The starting design is an 83-residue minibinder that lays its fourth strand along a strand of the target, 4a-hydroxytetrahydrobiopterin dehydratase from Penicillium, and rests its helix against a neighboring helical surface.

Target sequence: MNCLTSMHLCARHLSKRPFTRLPKLQAPAFPLRQFPRMASSAFQFAEGEDAQQLTRDADALLQQGWAQDGDGMGVTKTFHFKSYFKAVAFVNMIAAESASKKHHPTMTVRIGSVDVHWTTHRPRGFTQKDVTMAQHCDRGADLMGTVDPGQGLKCGPTV

Starting binder: DNDEEVEIDIEFEDSNGKITEMVFKPEIIEEDGVEILRITIDVGGMILIMEIPLEDLESREDLIEFLASALMIAFSMLKFNQQ

Structure prediction before any mutation:
């Protein structure tokens, strides 16, 4: 397996190494939900947003398994599927809505899981569009039938 | 390992003259001692990342299937952007 047809670029064959075969079987290290909402890093809401409403909506997303990203300007969630076809179908459902709403995510597809990240660049920050699209992701995942982490395909990394 | 930036840019023009760019960036990364083939695909602002551990690519056919899957998703995303 070598260079593609592009005259400029060929990268794959440069790094043939033996694999280190060690999938990580760590359970996520998170506390039980007996604590109050103490994990509140402040979201960085974009200019012009209703901060009071977005705070409520963001809290609801956190209760649905979304997590604040490192900048506080977005949310991430990992969805686990029993089959690769369900993961691909989920990605296509999100892509279709993303195109319709002109609001685009970053999606990372692995064996058995899809990471989705929503944030807004213009204006920069967390917005109602991010909330709306995250809610669409949750509805789409319900239609595809997610599984708990570790019950899908032999897992790749989880976030 | 593959710190070289390898990037493939393809432009698609629809019947209305709208141009959508598809950008592919393959790279090898390492996570927790496992080498992973990562392909980042930007289709008109939608970012798709496809990852597979190299240990799961046991044959040339496995690699071709992975690449074909990535392209199929990318072309679906392209069609959605051309509405």
């Amino acid at each position: 397996m070598n260079c593609l047809t592009s005259m400029h670029l060929c990268a794959r064959h440069l790094s043939k190494r033996p694999f280190t075969r060690l999938p990580k079987l760590q359970a996520p290290a998170f506390p039980l939900r007996q604590f109050p909402r103490m994990a509140s890093s402040a979201f960085q809401f974009a200019e012009g947003e209703d901060a009071q409403q977005l705070t409520r909506d963001a809290d609801a997303l956190l209760q649905q398994g979304w997590a604040q990203d490192g900048d506080g300007m977005g949310v991430t969630k990992t969805f686990h599927f029993k089959s690769y076809f369900k993961a691909v179908a989920f990605v296509n459902m999100i892509a279709a809505e993303s195109a319709s709403k002109k609001h685009h995510p970053t999606m990372t597809v692995r064996i058995g899981s899809v990471d989705v990240h929503w944030t807004t660049h213009r204006p920069r920050g967390f917005t109602q569009k991010d909330v709306t699209m995250a809610q669409h992701c949750d509805r789409g995942a319900d239609l595809m039938g997610t599984v708990d982490p570790g019950q899908g395909l032999k897992c790749g990394p989880t976030v | 390992d593959n710190d070289e930036e390898v990037e493939i840019d393809i432009e698609f023009e629809d019947s209305n003259g709208k141009i959508t760019e598809m950008v592919f960036k393959p790279e090898i990364i390492e996570e927790d001692g496992v080498e992973i083939l990562r392909i980042t695909i930007d289709v008109g602002g939608m970012i798709l990342i496809m990852e597979i551990p190299l240990e799961d690519l046991e044959s040339r056919e496995d690699l071709i299937e992975f690449l074909a899957s990535a392209l199929m998703i990318a072309f679906s995303m392209l069609k959605f952007n051309q509405q």

Binder residues I47, I49 and E51 form backbone hydrogen bonds along target P105, M107 and V109, and E51 adds a salt bridge to target R110. Binder M46 nestles among target A95, S98, A99 and H104. From the binder helix, S69 meets target Y84, I73 meets V88, and F80 covers A95 and A96.

All structures, and every verdict on whether binding rises, falls or holds, are computed rather than measured. Each candidate is built on the best design so far, called the reference.

## Candidate 1: L54->I

For L54->I, the predicted change in binding is essentially none. Neither side chain makes lasting contact with the target from this binder loop, so the swap probably has little to act on, although the pose shifts. The starting design remains the reference.

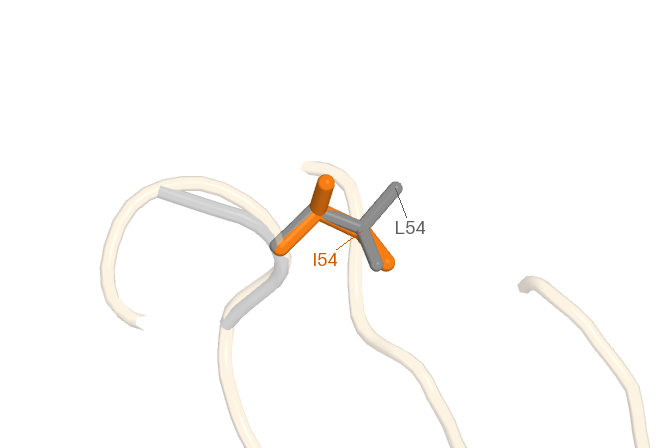
L54->I, with the old side chain gray and the new one orange; target residues, blue in close-ups, are too distant to appear here. Dashes in these pictures mark polar contacts in a single prediction; only those that persist from model to model count as bonds in the text.

## Candidate 2: I47->Y

The binder receives I47->Y, and the computed outcome is a steep decline. The isoleucine lies against target T106 while its backbone pairs with P105 and M107. With tyrosine, the binder cannot be placed reliably. The larger ring may not fit where the strands meet, and I47 stays.

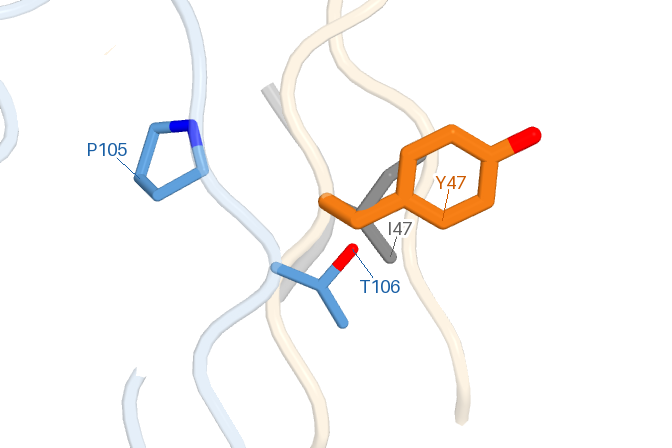
I47->Y superimposed on the reference pose, beside target P105 and T106.

## Candidate 3: D32->E and G45->Q

Together, D32->E and G45->Q are predicted to reduce affinity sharply, leaving no dependable pose. In the reference, binder D32 has no stable target partner, while G45 grazes target H104 and P105. Glutamine could crowd that spot or strain a loop that needs glycine's flexibility, but the mutations are not tested separately. Both are dropped.

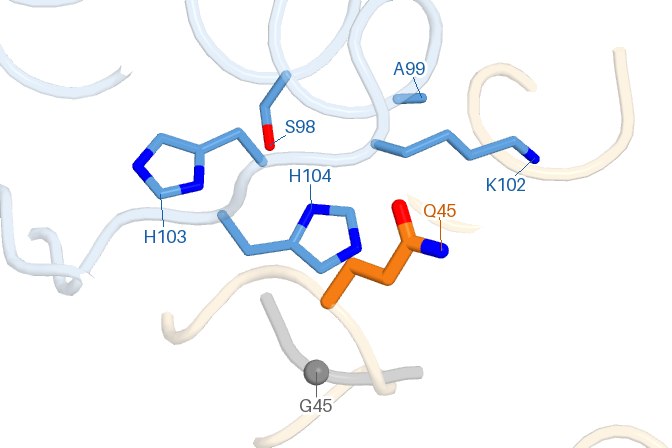
G45->Q superimposed on the reference pose, near target S98, A99, K102, H103 and H104.

## Candidate 4: D1->W and F80->Y

Modelled binding with D1->W and F80->Y holds. Binder position 1 stays out of the interface, and Y80 covers target A95 and A96 as phenylalanine does, suggesting that either ring serves. The pose shifts and binder S76 gains a hydrogen bond to target N92, without a clear net benefit. The reference is unchanged.

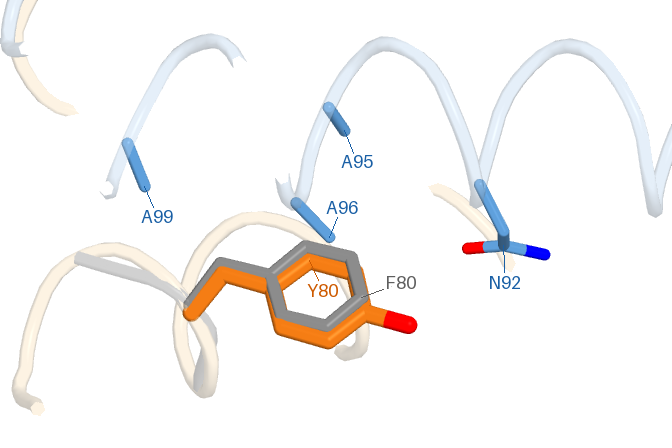
F80->Y beside target N92, A95, A96 and A99.

## Candidate 5: S76->N

Next is S76->N, and the resulting design is expected to bind about as tightly as the reference. Serine only brushes target N92, whereas the longer asparagine rests against it and forms a hydrogen bond. Binder F80 also reaches N92, and binder E7 and K25 meet target F19. The cost of taking polar groups out of water may offset these additions. S76 stays.

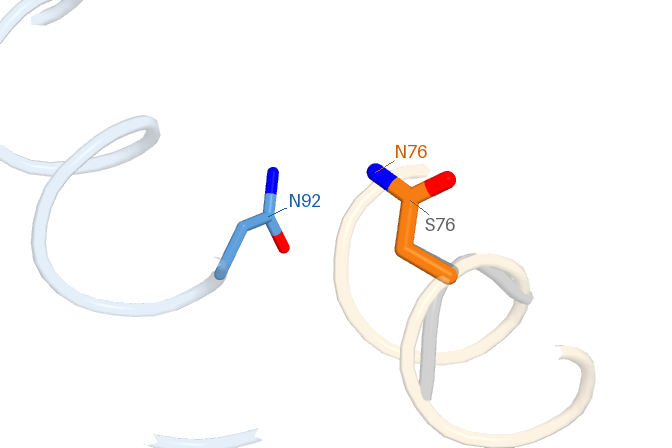
S76->N next to target N92.

## Candidate 6: I47->V and L48->Y

With I47->V and L48->Y, the predicted grip is far looser, and no trustworthy pose emerges. Valine trims the side chain lying on target T106, while tyrosine adds bulk where leucine lightly touches target V91, M107 and V109. Either could upset the strand pairing, and neither is kept.

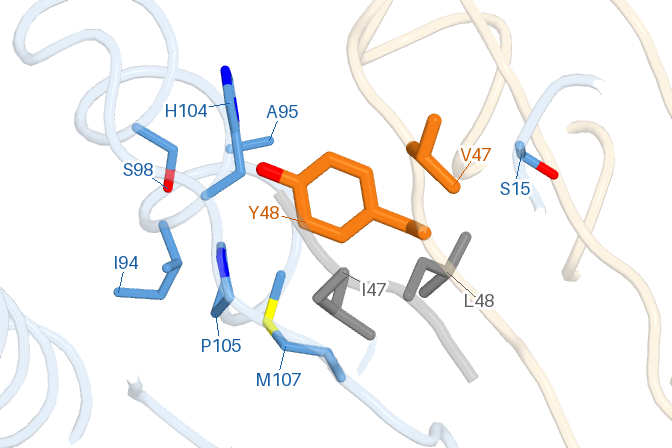
I47->V and L48->Y, with target residues including I94, A95, S98, H104, P105 and M107.

## Candidate 7: I10->K and A68->S

The computed effect of I10->K with A68->S is an increase in binding. Neither position has a persistent target contact before or after. As the pose shifts, binder L48 settles against target V91 and M107, while binder M50 leaves target V109 and binder E51 loses its packing against target R110. These exchanges do not clearly explain the gain or single out either mutation. Both enter the new reference.

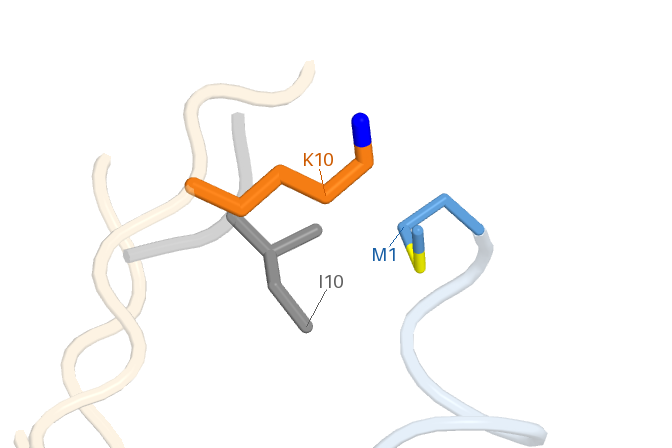
I10->K with target M1 nearby.

## Candidate 8: E4->R

Introducing E4->R leaves predicted binding about where it is. The charge reversal falls in a binder loop that does not engage the target. Elsewhere, binder M50 regains target V109 and binder L48 loses target V91, possibly an even trade. The mutation is not carried forward.

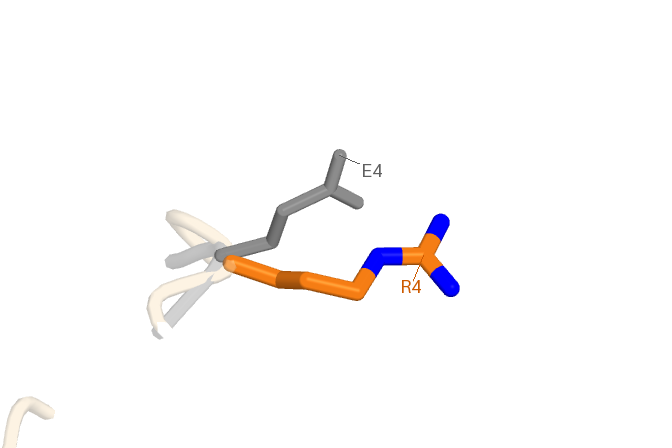
E4->R, with no target residue close enough to show.

## Candidate 9: V34->Y and L67->F

Compared with the reference, V34->Y plus L67->F is predicted to preserve affinity. These positions, in the binder's third strand and its helix, form no consistent target contacts with either the old or the new side chains. The added aromatic surface apparently goes unused, and the reference stands.

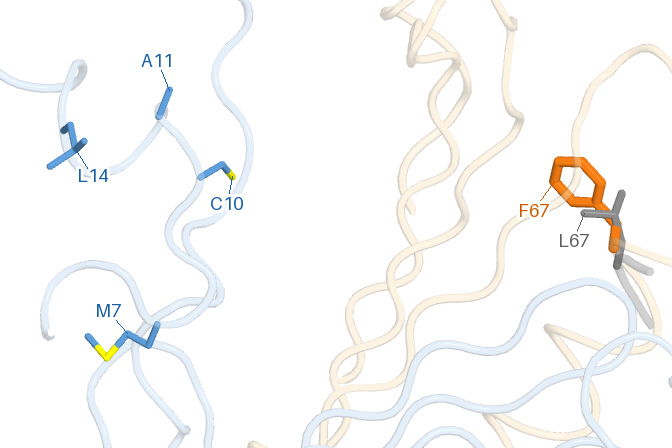
L67->F near target M7, C10, A11 and L14.

## Candidate 10: M46->H and E51->N

Modelled binding with M46->H and E51->N worsens greatly, and the binder's placement becomes uncertain. Histidine puts a rigid, polar ring where flexible methionine fits among target A95, S98, A99 and H104. Asparagine removes the charge that pairs with target R110. Either is a plausible cause, and both are discarded.

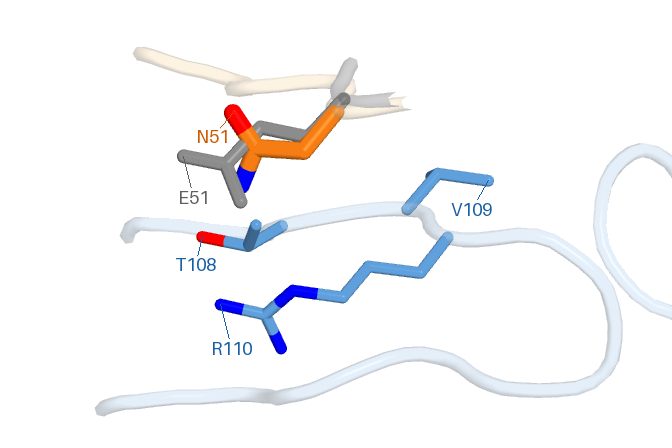
E51->N superimposed on the reference pose, beside target T108, V109 and R110.

## Candidate 11: S69->E

Here the mutation is S69->E, and it yields a tighter predicted binder. Both side chains lie against target Y84, though the longer glutamate may offer the ring more surface. The binder strand also resettles: I49 gains packing with target T106, M50 with V109 and E51 with R110, while L48 comes away from target V91 and M107. The benefit could therefore be partly indirect. This becomes the reference.

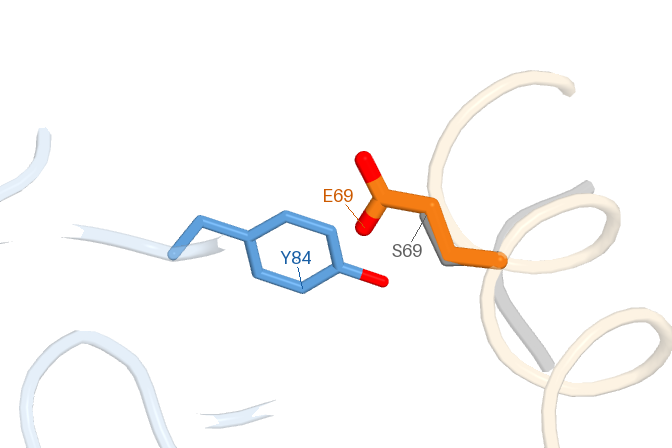
S69->E against target Y84.

## Candidate 12: I64->L and L71->M

The computed grip with I64->L and L71->M is about as firm as before. Both swaps keep these binder helix positions hydrophobic, and neither creates a stable target contact, which likely accounts for the flat result. Neither is adopted.

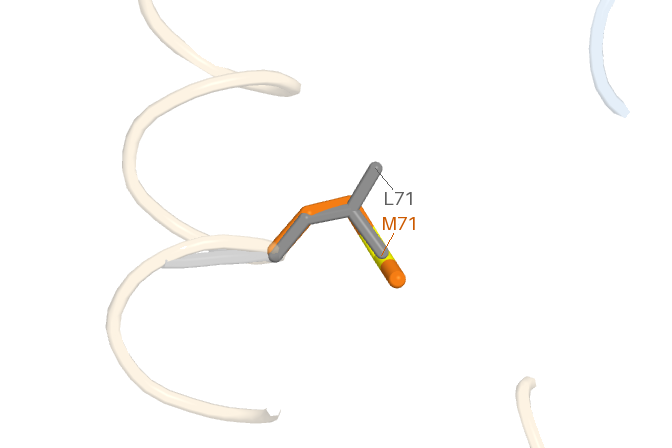
L71->M, with no target residue within drawing distance.

## Candidate 13: E11->S

For E11->S, the prediction is no appreciable change in binding. This position on the binder's first strand has no regular target partner as glutamate or serine, so its charge seems dispensable. The reference keeps E11.

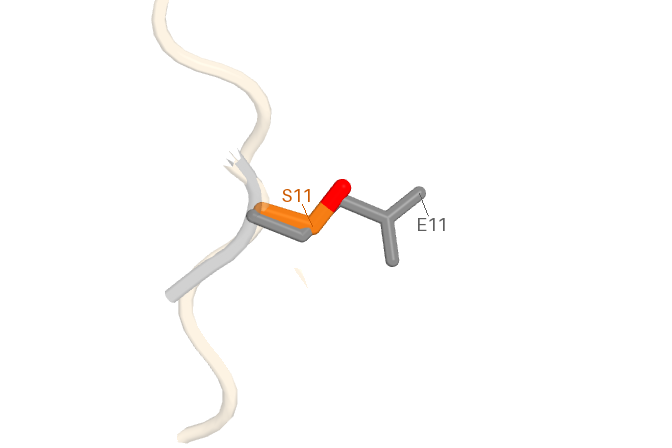
E11->S, with the target too far away to be drawn.

## Candidate 14: E11->S and N81->M

E11->S is now combined with N81->M, and the modelled outcome is an improvement. Near the end of the binder helix, asparagine only skims target A99, whereas methionine lies against both A99 and H104. Binder M46 also picks up target P105.

Since E11->S alone is neutral on the same reference, N81->M probably supplies the gain. Its longer, nonpolar side chain seems well suited to an alanine methyl group and a histidine ring. Both mutations join the reference.

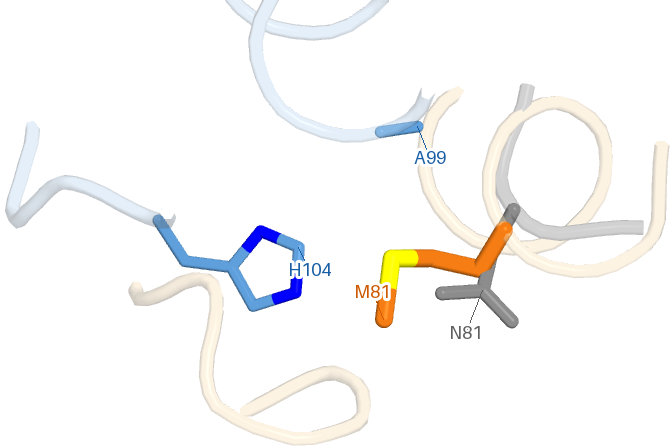
N81->M against target A99 and H104.

## Candidate 15: G45->D and E55->D

G45->D with E55->D is predicted to reduce affinity. Binder position 55 remains outside the interface. D45 makes only the glancing contact with target H104 and P105 that glycine makes, but its neighbor M46 loses target S98. Replacing glycine may distort the loop that positions M46, which would also fit the G45->Q candidate, though neither isolates the effect. The pair is dropped.

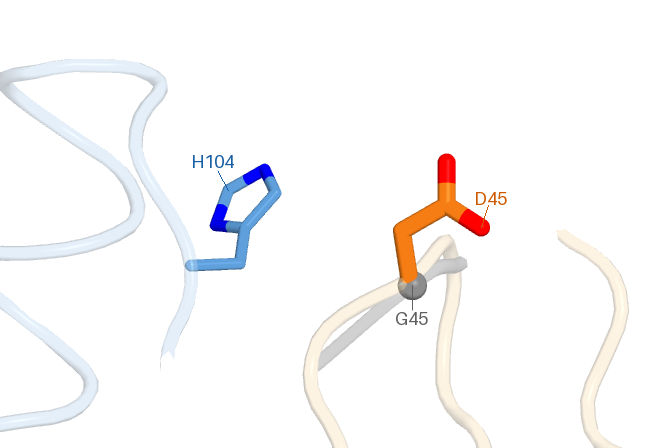
G45->D beside target H104.

## Candidate 16: R60->E and I64->L

With R60->E and I64->L, expected binding holds steady. Neither binder helix position engages the target in the reference. Afterward, E60 brushes target S15 and F19, and L64 rests on target A11. These peripheral contacts appear to add little, and the reference is retained.

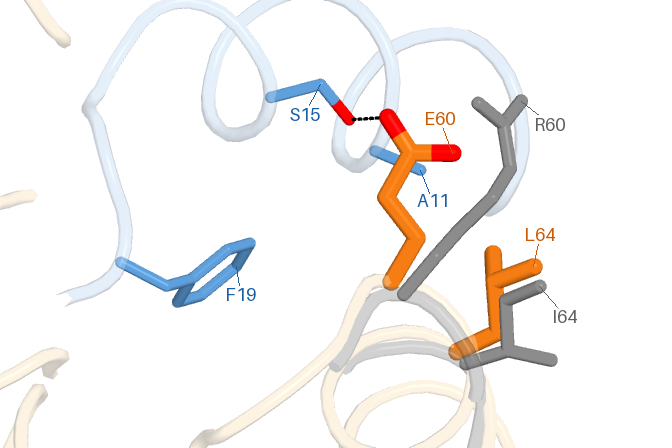
R60->E and I64->L near target A11, S15 and F19.

## Candidate 17: I64->L

Taken alone, I64->L gives a design predicted to bind about as tightly as the reference. L64 has no lasting target contact here, although binder I52 meets target I111 in the shifted pose. Every candidate carrying this mutation is neutral, so the two isomers look interchangeable at this position. I64 stays.

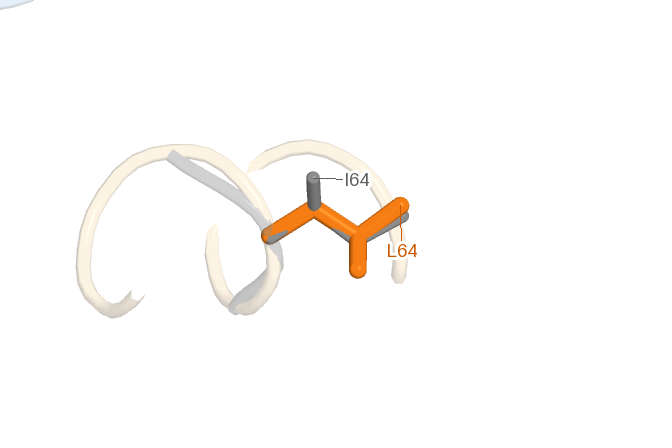
I64->L, with no target residue near enough to appear.

## What the target wants from a binder

The best design is candidate 14, which carries I10->K, E11->S, A68->S, S69->E and N81->M. It is predicted to bind far better than the starting design, and its interface is modelled with confidence.

Final binder: DNDEEVEIDKSFEDSNGKITEMVFKPEIIEEDGVEILRITIDVGGMILIMEIPLEDLESREDLIEFLSEALMIAFSMLKFMQQ

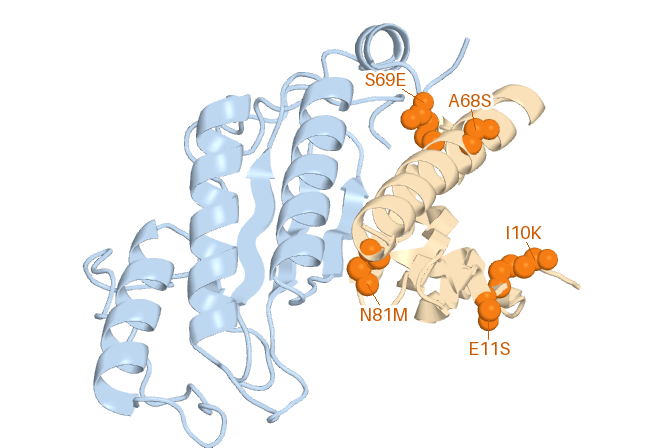
The final complex, with the target pale blue, the binder pale orange and side chains that differ from the start as orange spheres.

The predictions favor a binder strand that pairs with target P105, M107 and V109 through the backbone of positions 47, 49 and 51. Isoleucines at 47 and 49 cover target T106 and T108, M50 lies on target V109, and glutamate at 51 complements target R110. Flexible, nonpolar methionines at binder 46 and 81 share the patch around target A99 and H104.

Along the binder helix, the favored arrangement has glutamate at 69 against target Y84, isoleucine at 73 against V88, and an aromatic ring at 80 over A95 and A96. Binder E65 also rests on target L4 and hydrogen-bonds to the backbone of T5. Binder K10 and S68 are favored as a pair, for unclear reasons. Binder K18 sits near the like charge of target K102, a possible liability that remains untested.

The predictions argue against tyrosine at binder 47. Less directly, because the evidence comes from paired mutations, they also disfavor replacing G45, combining a smaller residue at 47 with a bulky one at 48, and giving up M46 together with the charge at 51. Most mutations away from the interface make little predicted difference, and an added contact does not by itself mean tighter computed binding.